The binder in this study, a nanobody, covers a patch of β-strands, loops and adjoining helix on the transcription elongation factor Spt5 from Thermoprotei. The surface mixes aromatic and aliphatic side chains with charged ones, most of them basic. All structures are computed, and each change in binding is a prediction, drawn from a model's score for the interface.

Target: MITHDELKRNEEKKRPRRLMSRFYAVRTTAGQEMNVAMLIYNRVRAAKLDVKAIIVPPNAKGYVILEAPGPNVVYNAIQELKHVKGLVPGVFSDDDIKRALIPKSPLIGLKEGDIVEIIAGPFRGMKAKIIRVDVAKNEAVLNILESSYPLQIMVSGDYVKPVRKQQTQGGT

Starting nanobody: QVQLQESGGGLVQPGGSLRLSCAASGDISDVDEVGWYRQSPGKQRELVATILSDVLRIHVYSVKGRFTISRENAKNAWYLQMNSLKPEDTGVYYCHAMDESDRESWGQGTQVTVSS

Co-folded model of the target and the binder:
Amino acid sequence: MITHDELKRNEEKKRPRRLMSRFYAVRTTAGQEMNVAMLIYNRVRAAKLDVKAIIVPPNAKGYVILEAPGPNVVYNAIQELKHVKGLVPGVFSDDDIKRALIPKSPLIGLKEGDIVEIIAGPFRGMKAKIIRVDVAKNEAVLNILESSYPLQIMVSGDYVKPVRKQQTQGGT
Amino acid sequence: QVQLQESGGGLVQPGGSLRLSCAASGDISDVDEVGWYRQSPGKQRELVATILSDVLRIHVYSVKGRFTISRENAKNAWYLQMNSLKPEDTGVYYCHAMDESDRESWGQGTQVTVSS
């Protein structure tokens, strides 16, 4: 939680040329993002390119994000690298890049009564009904549907996935 | 196999707003980039905004802060909200989709005219 005064003090630190950097998206072969990031890193170090950050976004397959002062630096960093498809024209806003870096909880959009499959742990493969969701803690309380008596468990949201049903009726 | 249809273009005064809509049909399961391009008179078609992997929103510098791309997956649609329109924004706007195999699909285009 950030107070009003703390926000003001953070914003008064200005005139840094580093705030003129931009974020660029580089298209890659899906599944090769980390390999591409390592290739870029090696080139950036060897050629001393002015790339400030190399980011593999957690929720966007097929892309690597570079922070650099301009597109020419990005082009030099990615030129002729294996698995690189090219530079996406345009830039992110600061808000968009922050949103891109936050891992999505698998629980976002899930609610009480939804049916999920457990995909890890000792209950792997079982169906369960959501009793409660805590997106902030990434935790869900589940009622196991394949038990003959009430069995509730608390699991990480990473252990569940929605059951695919084309009944988009549930009243939203 | 992906078919795209734009709507929402028109004539507006400078400073006005428009919202473009793109409706997609066909097999969109492999589409991983959606966006909007425009073609001004006498110029080549250029990117305006795109959403990569349903997560990364990118806008070209000339429209940053005035235009916002968004996507509504339940309706297989994406939108371009255009605010603070300028005469320089005049052109034909095309929706665009690209799949994981780099196959592109384009709409027919919708005219946006910003003039007094």

Residues are numbered sequentially along each chain, without an antibody numbering scheme. At the outset, binder CDR2 lies across target Tyr63 and the stretch from Val88 to Phe92, where binder His59 makes a backbone-to-backbone hydrogen bond with target Val91. Binder Glu33, Arg57 and Asp102 form salt bridges with target Arg27, Asp96 and Lys85, respectively. Each mutant is made from, and compared with, the best design so far, called the reference.

Ser53Asn/Ile58Pro scores about level with the starting design. Like serine, the asparagine rests on target Ala60 and hydrogen-bonds to the backbone of Lys61. The proline keeps the isoleucine's contacts with target Val88, Gly90 and Phe92 but releases Val91. As the pose shifts, binder Val55 reaches target Ala100 and binder Arg57 loses its salt bridge. Gains and losses may cancel, and the reference stands.

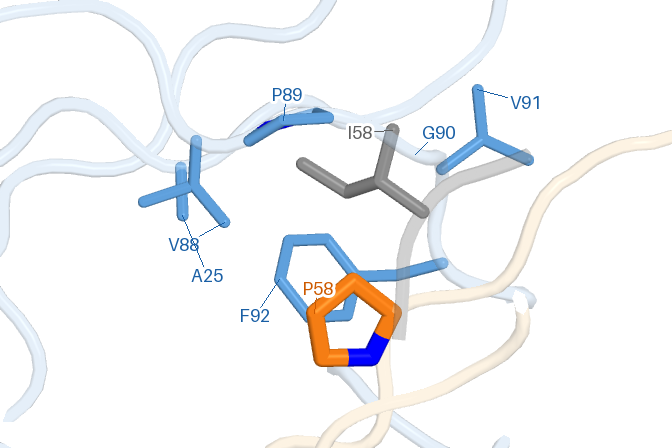
Ile58Pro beside target Val88, Gly90, Val91 and Phe92, with the old side chain gray, the new one orange and target residues blue. Throughout, dashed lines are the polar contacts of just the one model drawn; the text goes by what most predictions agree on, which may be fewer bonds.

Val55Ile/Ile58Leu is superior by the score and becomes the reference. Valine only grazes target Asn59, whereas isoleucine, one carbon larger, packs against it. Leu58 trades target Val88 for Ala25 while holding Gly90, Val91 and Phe92. Better nonpolar fit at either CDR2 position could outweigh the loss of binder Ser53's hydrogen bond.

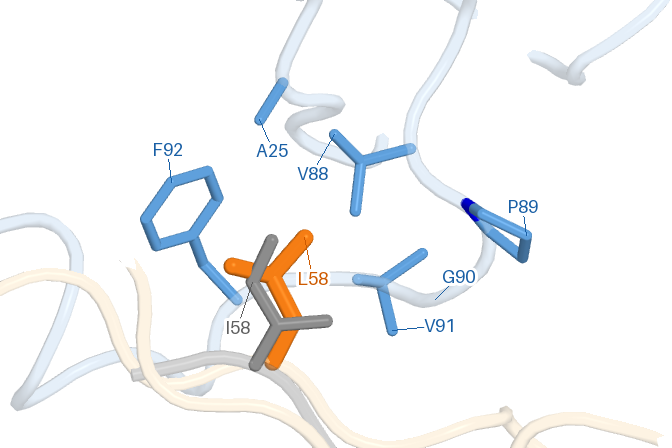
Ile58Leu among target Ala25 and Val88 through Phe92.

Ser53Thr/Asp102Ser is far inferior, and the model cannot place it with confidence. In the reference, Ser53 sits against target Ala60 and Asp102, in CDR3, pairs with target Lys85. Threonine's branch may crowd the first site, while serine removes the charge needed at the second. Either could be responsible.

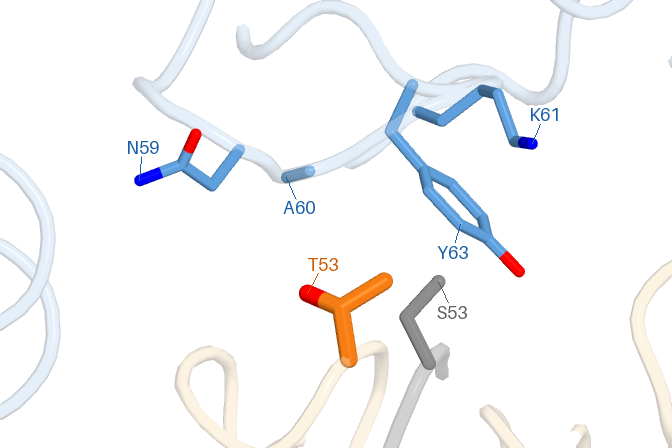
Ser53Thr near target Asn59, Ala60, Lys61 and Tyr63.

By the score, Glu33Gln/Arg57Pro is superior, and it is carried forward. Gln33 keeps the hydrogen bond to target Tyr63 but gives up the salt bridge with Arg27, which binder Asp32 takes over in a shifted pose. Pro57 only brushes target Asp96, so the arginine's salt bridge goes, but so does its proximity to the like charge of target Arg99. Binder Leu47 and Thr50 settle on target Phe92, while binder Leu52 and Leu56 shed some packing. Less repulsion and a stiffer CDR2 are plausible benefits, although the two mutations cannot be separated.

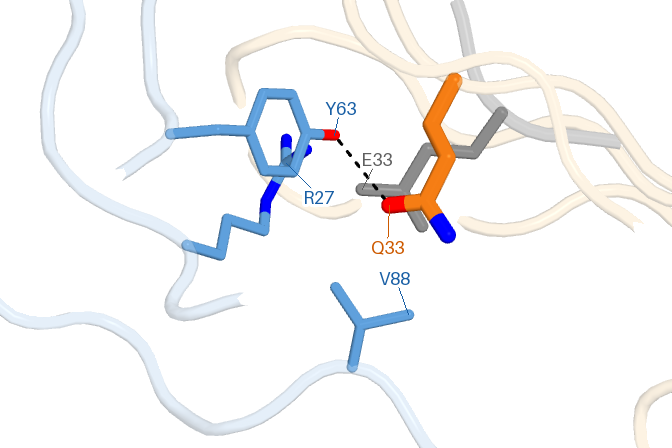
Glu33Gln with target Arg27, Tyr63 and Val88.

Ser53Gly is inferior to the new reference. In that design the serine packs against target Ala60, Lys61 and Tyr63 and once again bonds to the Lys61 backbone. Glycine retains only a faint touch on Tyr63, and binder Tyr61 loses its hold on target Ser21, Val91 and Phe92. In this setting, the serine appears to steady the binder beyond its own contacts.

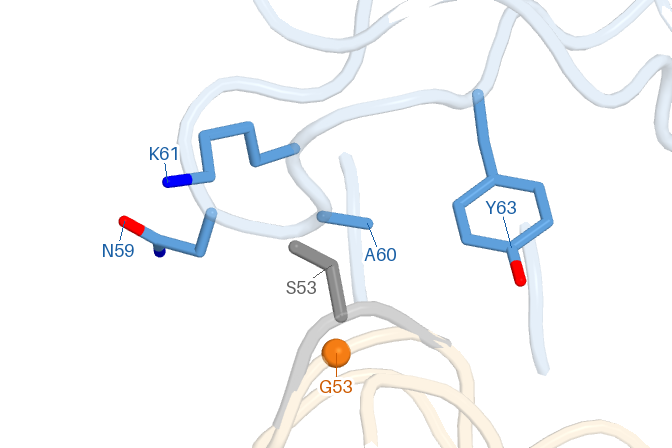
Ser53Gly beside target Ala60, Lys61 and Tyr63.

Leu52Thr/Ser53Thr proves far inferior and yields no reliable pose. Leu52 ordinarily packs on the ring of target Tyr63, which a shorter, more polar threonine would be expected to cover poorly. Thr53 has now featured in two large declines, though never alone.

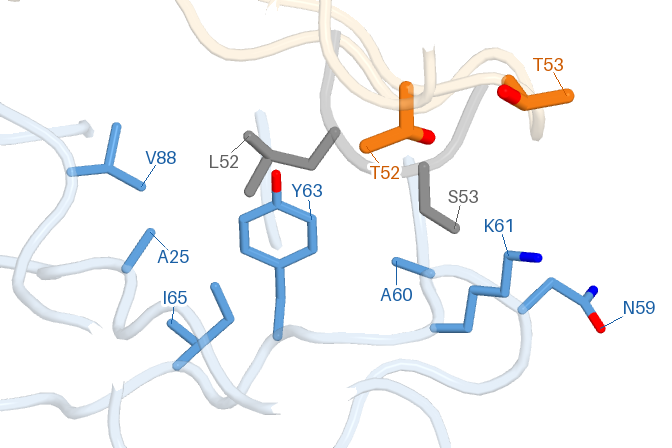
Leu52Thr/Ser53Thr laid onto the reference pose, near target Ala60, Lys61 and Tyr63.

Leu52Asn/Leu58Met also scores as far inferior, with its placement left uncertain. The two leucines lie on target Tyr63 and Phe92, respectively. Asparagine approaches leucine in size but brings a polar amide to an aromatic face. Methionine stays nonpolar, making it the less obvious suspect, but it is not cleared.

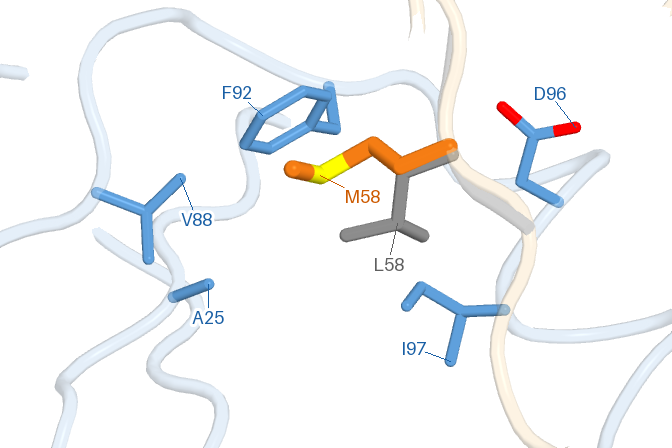
Leu58Met laid onto the reference pose, with target Ala25, Val88 and Phe92.

Thr50Val/Asp99Pro leaves the score essentially unchanged, and the reference is kept. Valine packs on target Phe92 as threonine does, and Pro99 preserves a hydrogen bond to target Arg27 because that bond uses the binder's backbone. The pose moves, giving binder Ile55 a backbone hydrogen bond to target Lys104 and parting binder Asp102 from target Lys85. That salt bridge can apparently be spared when other contacts adjust.

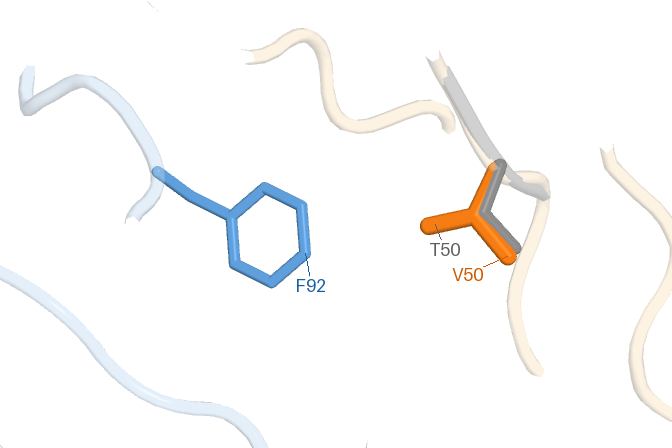
Thr50Val next to target Phe92, with the old binder laid onto the new pose.

Leu58Gly is superior by the score and takes over as the reference. The leucine's packing on target Phe92 gives way to glancing contact with Val91 and Phe92. The binder repositions, however, so that its Leu52 and Leu56 both reach Phe92 and its Ile55 meets target Ala100, at the cost of some contacts made by binder Leu47, Ser53 and Leu56. Removing a side chain seems to give its neighbors room to pack.

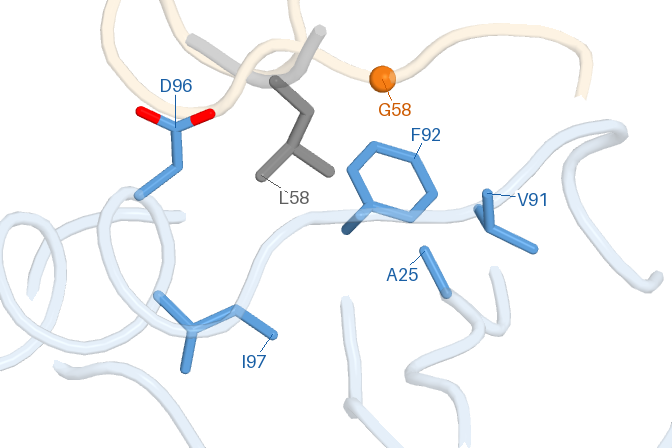
Leu58Gly with target Ala25, Val91 and Phe92.

Asp32Asn/Ser53Gly ranks as superior, and both mutations are retained. Asp32 offers a salt bridge to target Arg27. Asn32, whose amide can donate as well as accept hydrogen bonds, bonds to Arg27 and to the backbone of target Lys61, and its own backbone bonds to target Tyr63. Gly53 gives up the serine's bond to Lys61. Elsewhere, binder Glu100 gains target Ala30 and binder Tyr61 leaves target Arg22. Ser53Gly alone was inferior on an earlier reference, so it may be acceptable here because Asn32 takes over the Lys61 bond, though the intervening Leu58Gly could also matter.

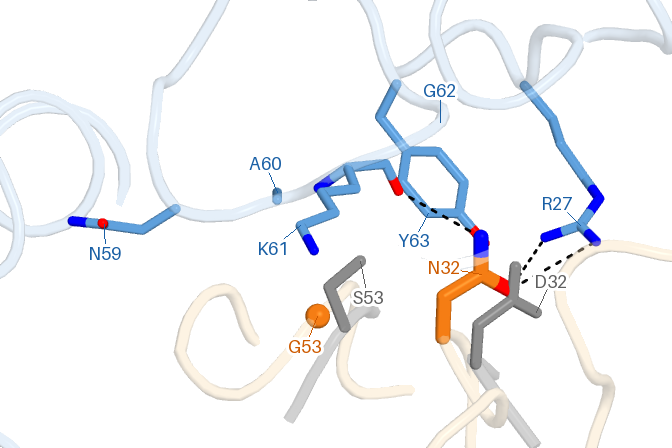
Asp32Asn/Ser53Gly facing target Arg27, Ala60, Lys61 and Tyr63.

With Asn32His/Gly58Phe, the design is far inferior and has no dependable pose. Histidine may be unable to reproduce the asparagine's hydrogen bonds to target Arg27 and Lys61. Phenylalanine also puts a large ring near target Val91 and Phe92, where binder Leu52 and Leu56 have moved in. Either change could disrupt the fit.

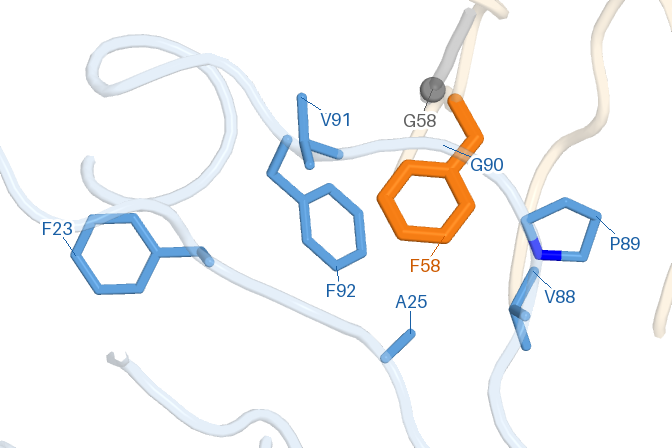
Gly58Phe among target Ala25, Val88, Val91 and Phe92.

Asp30Pro/Leu52Tyr is far inferior too, again without a trustworthy placement. Asp30 has no consistent target contact, whereas Leu52 now touches both target Tyr63 and Phe92. Tyrosine may be too bulky for that space, although proline could also distort CDR1.

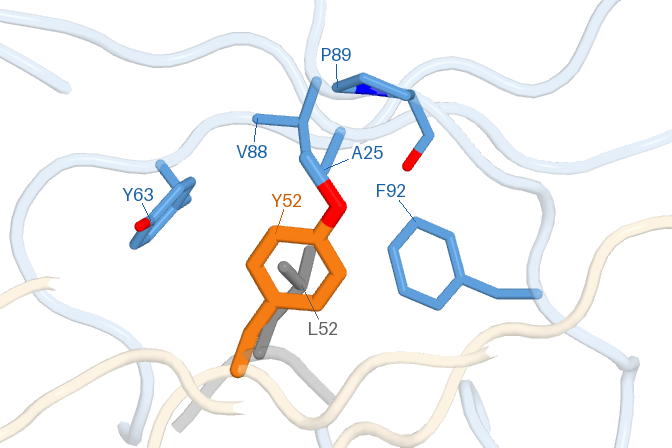
Leu52Tyr near target Tyr63, Val88 and Phe92.

The score puts Asn32Trp/Ile55Ser down as far inferior. Tryptophan spreads over target Ala30, Lys61, Gly62 and Tyr63 and keeps the bond to the Lys61 backbone, but the bonds to Arg27 and Tyr63 disappear. Ser55 forfeits the isoleucine's packing on target Asn59 and Ala100, and binder Glu100 leaves target Ala30. The broad indole evidently does not make up for these combined losses.

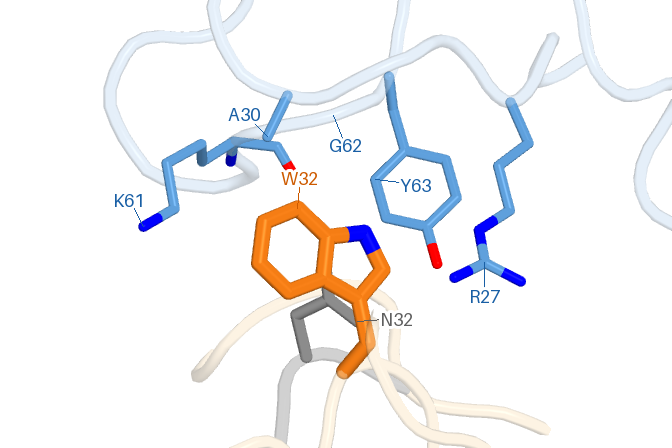
Asn32Trp with target Arg27, Ala30, Lys61, Gly62 and Tyr63.

Pro57Leu/His59Tyr comes out far inferior. Leu57 still packs on target Asp96, and Tyr59 keeps the backbone bond with target Val91. Binder Asn32 loses its bond to target Lys61, but binder Gln33 gains one to target Arg27 and binder Leu52 reaches target Val88. The contacts do not account for so large a decline; loss of proline's rigidity is one possibility.

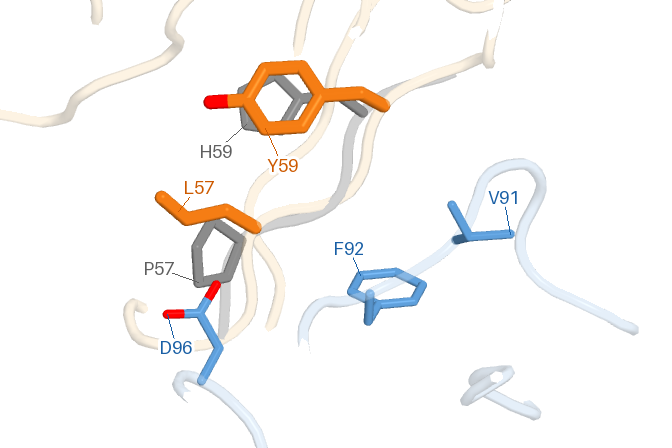
Pro57Leu/His59Tyr beside target Val91, Phe92 and Asp96.

Leu52Lys/Asp102Glu is far inferior by the score, and no convincing pose emerges. Lysine introduces a charge where leucine contacts target Tyr63 and Phe92, on an already basic surface. Glutamate keeps the charge of Asp102, but its extra length may upset the salt bridges with target Arg27 and Lys85.

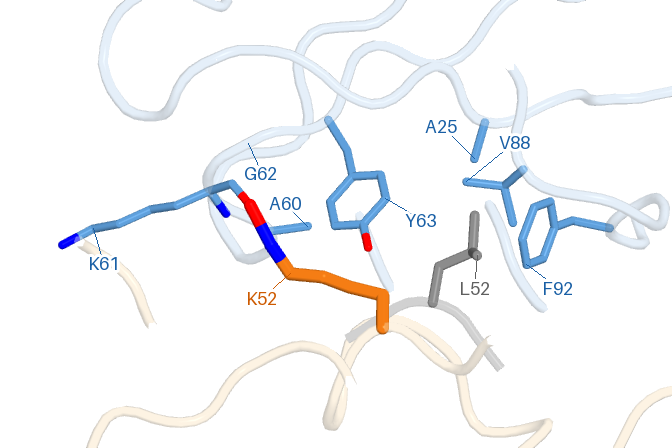
Leu52Lys near target Lys61, Tyr63 and Phe92.

The best design is therefore the reference established by Asp32Asn/Ser53Gly. Relative to the start it carries Asp32Asn/Glu33Gln/Ser53Gly/Val55Ile/Arg57Pro/Ile58Gly, and it is far superior by the score, with a confidently predicted interface.

Final nanobody: QVQLQESGGGLVQPGGSLRLSCAASGDISDVNQVGWYRQSPGKQRELVATILGDILPGHVYSVKGRFTISRENAKNAWYLQMNSLKPEDTGVYYCHAMDESDRESWGQGTQVTVSS

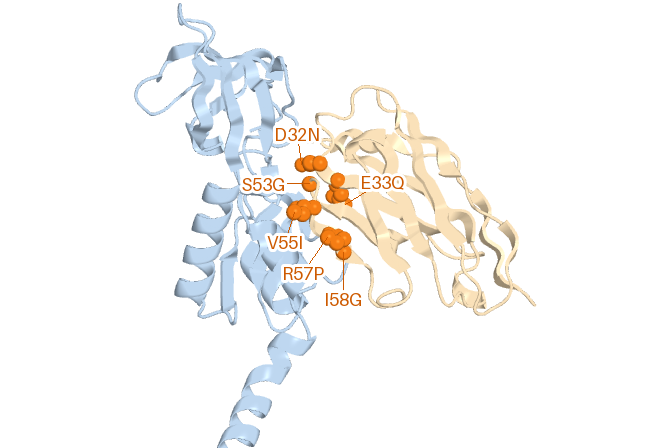
The final complex, with the target pale blue, the binder pale orange and side chains that differ from the start as orange spheres.

On this target, the predictions favor an aliphatic CDR2 center: binder Leu52 against target Tyr63 and Phe92, binder Leu56 against target Ile65, Phe92 and Ile97, and binder Ile55 against target Asn59 and Ala100. Glycine at binder position 58 appears to make room for this packing, with proline at 57 beside it and the backbone of 59 bonded to target Val91.

Around that center, they favor neutral amides at binder positions 32 and 33 to hydrogen-bond with target Arg27, Tyr63 and the Lys61 backbone. Acidic residues complete the modelled interface, binder Asp102 pairing with target Arg27 and Lys85, and binder Asp54 with target Lys104. Glycine at binder position 53 is supported only in the company of Asn32 and Gly58.

The predictions argue against polar, charged or aromatic replacements for binder Leu52, threonine at 53, rings at 32, phenylalanine at 58, and the pairing of Leu57 with Tyr59. All these warnings come from double mutants, so they identify risks without fixing the blame on any one residue.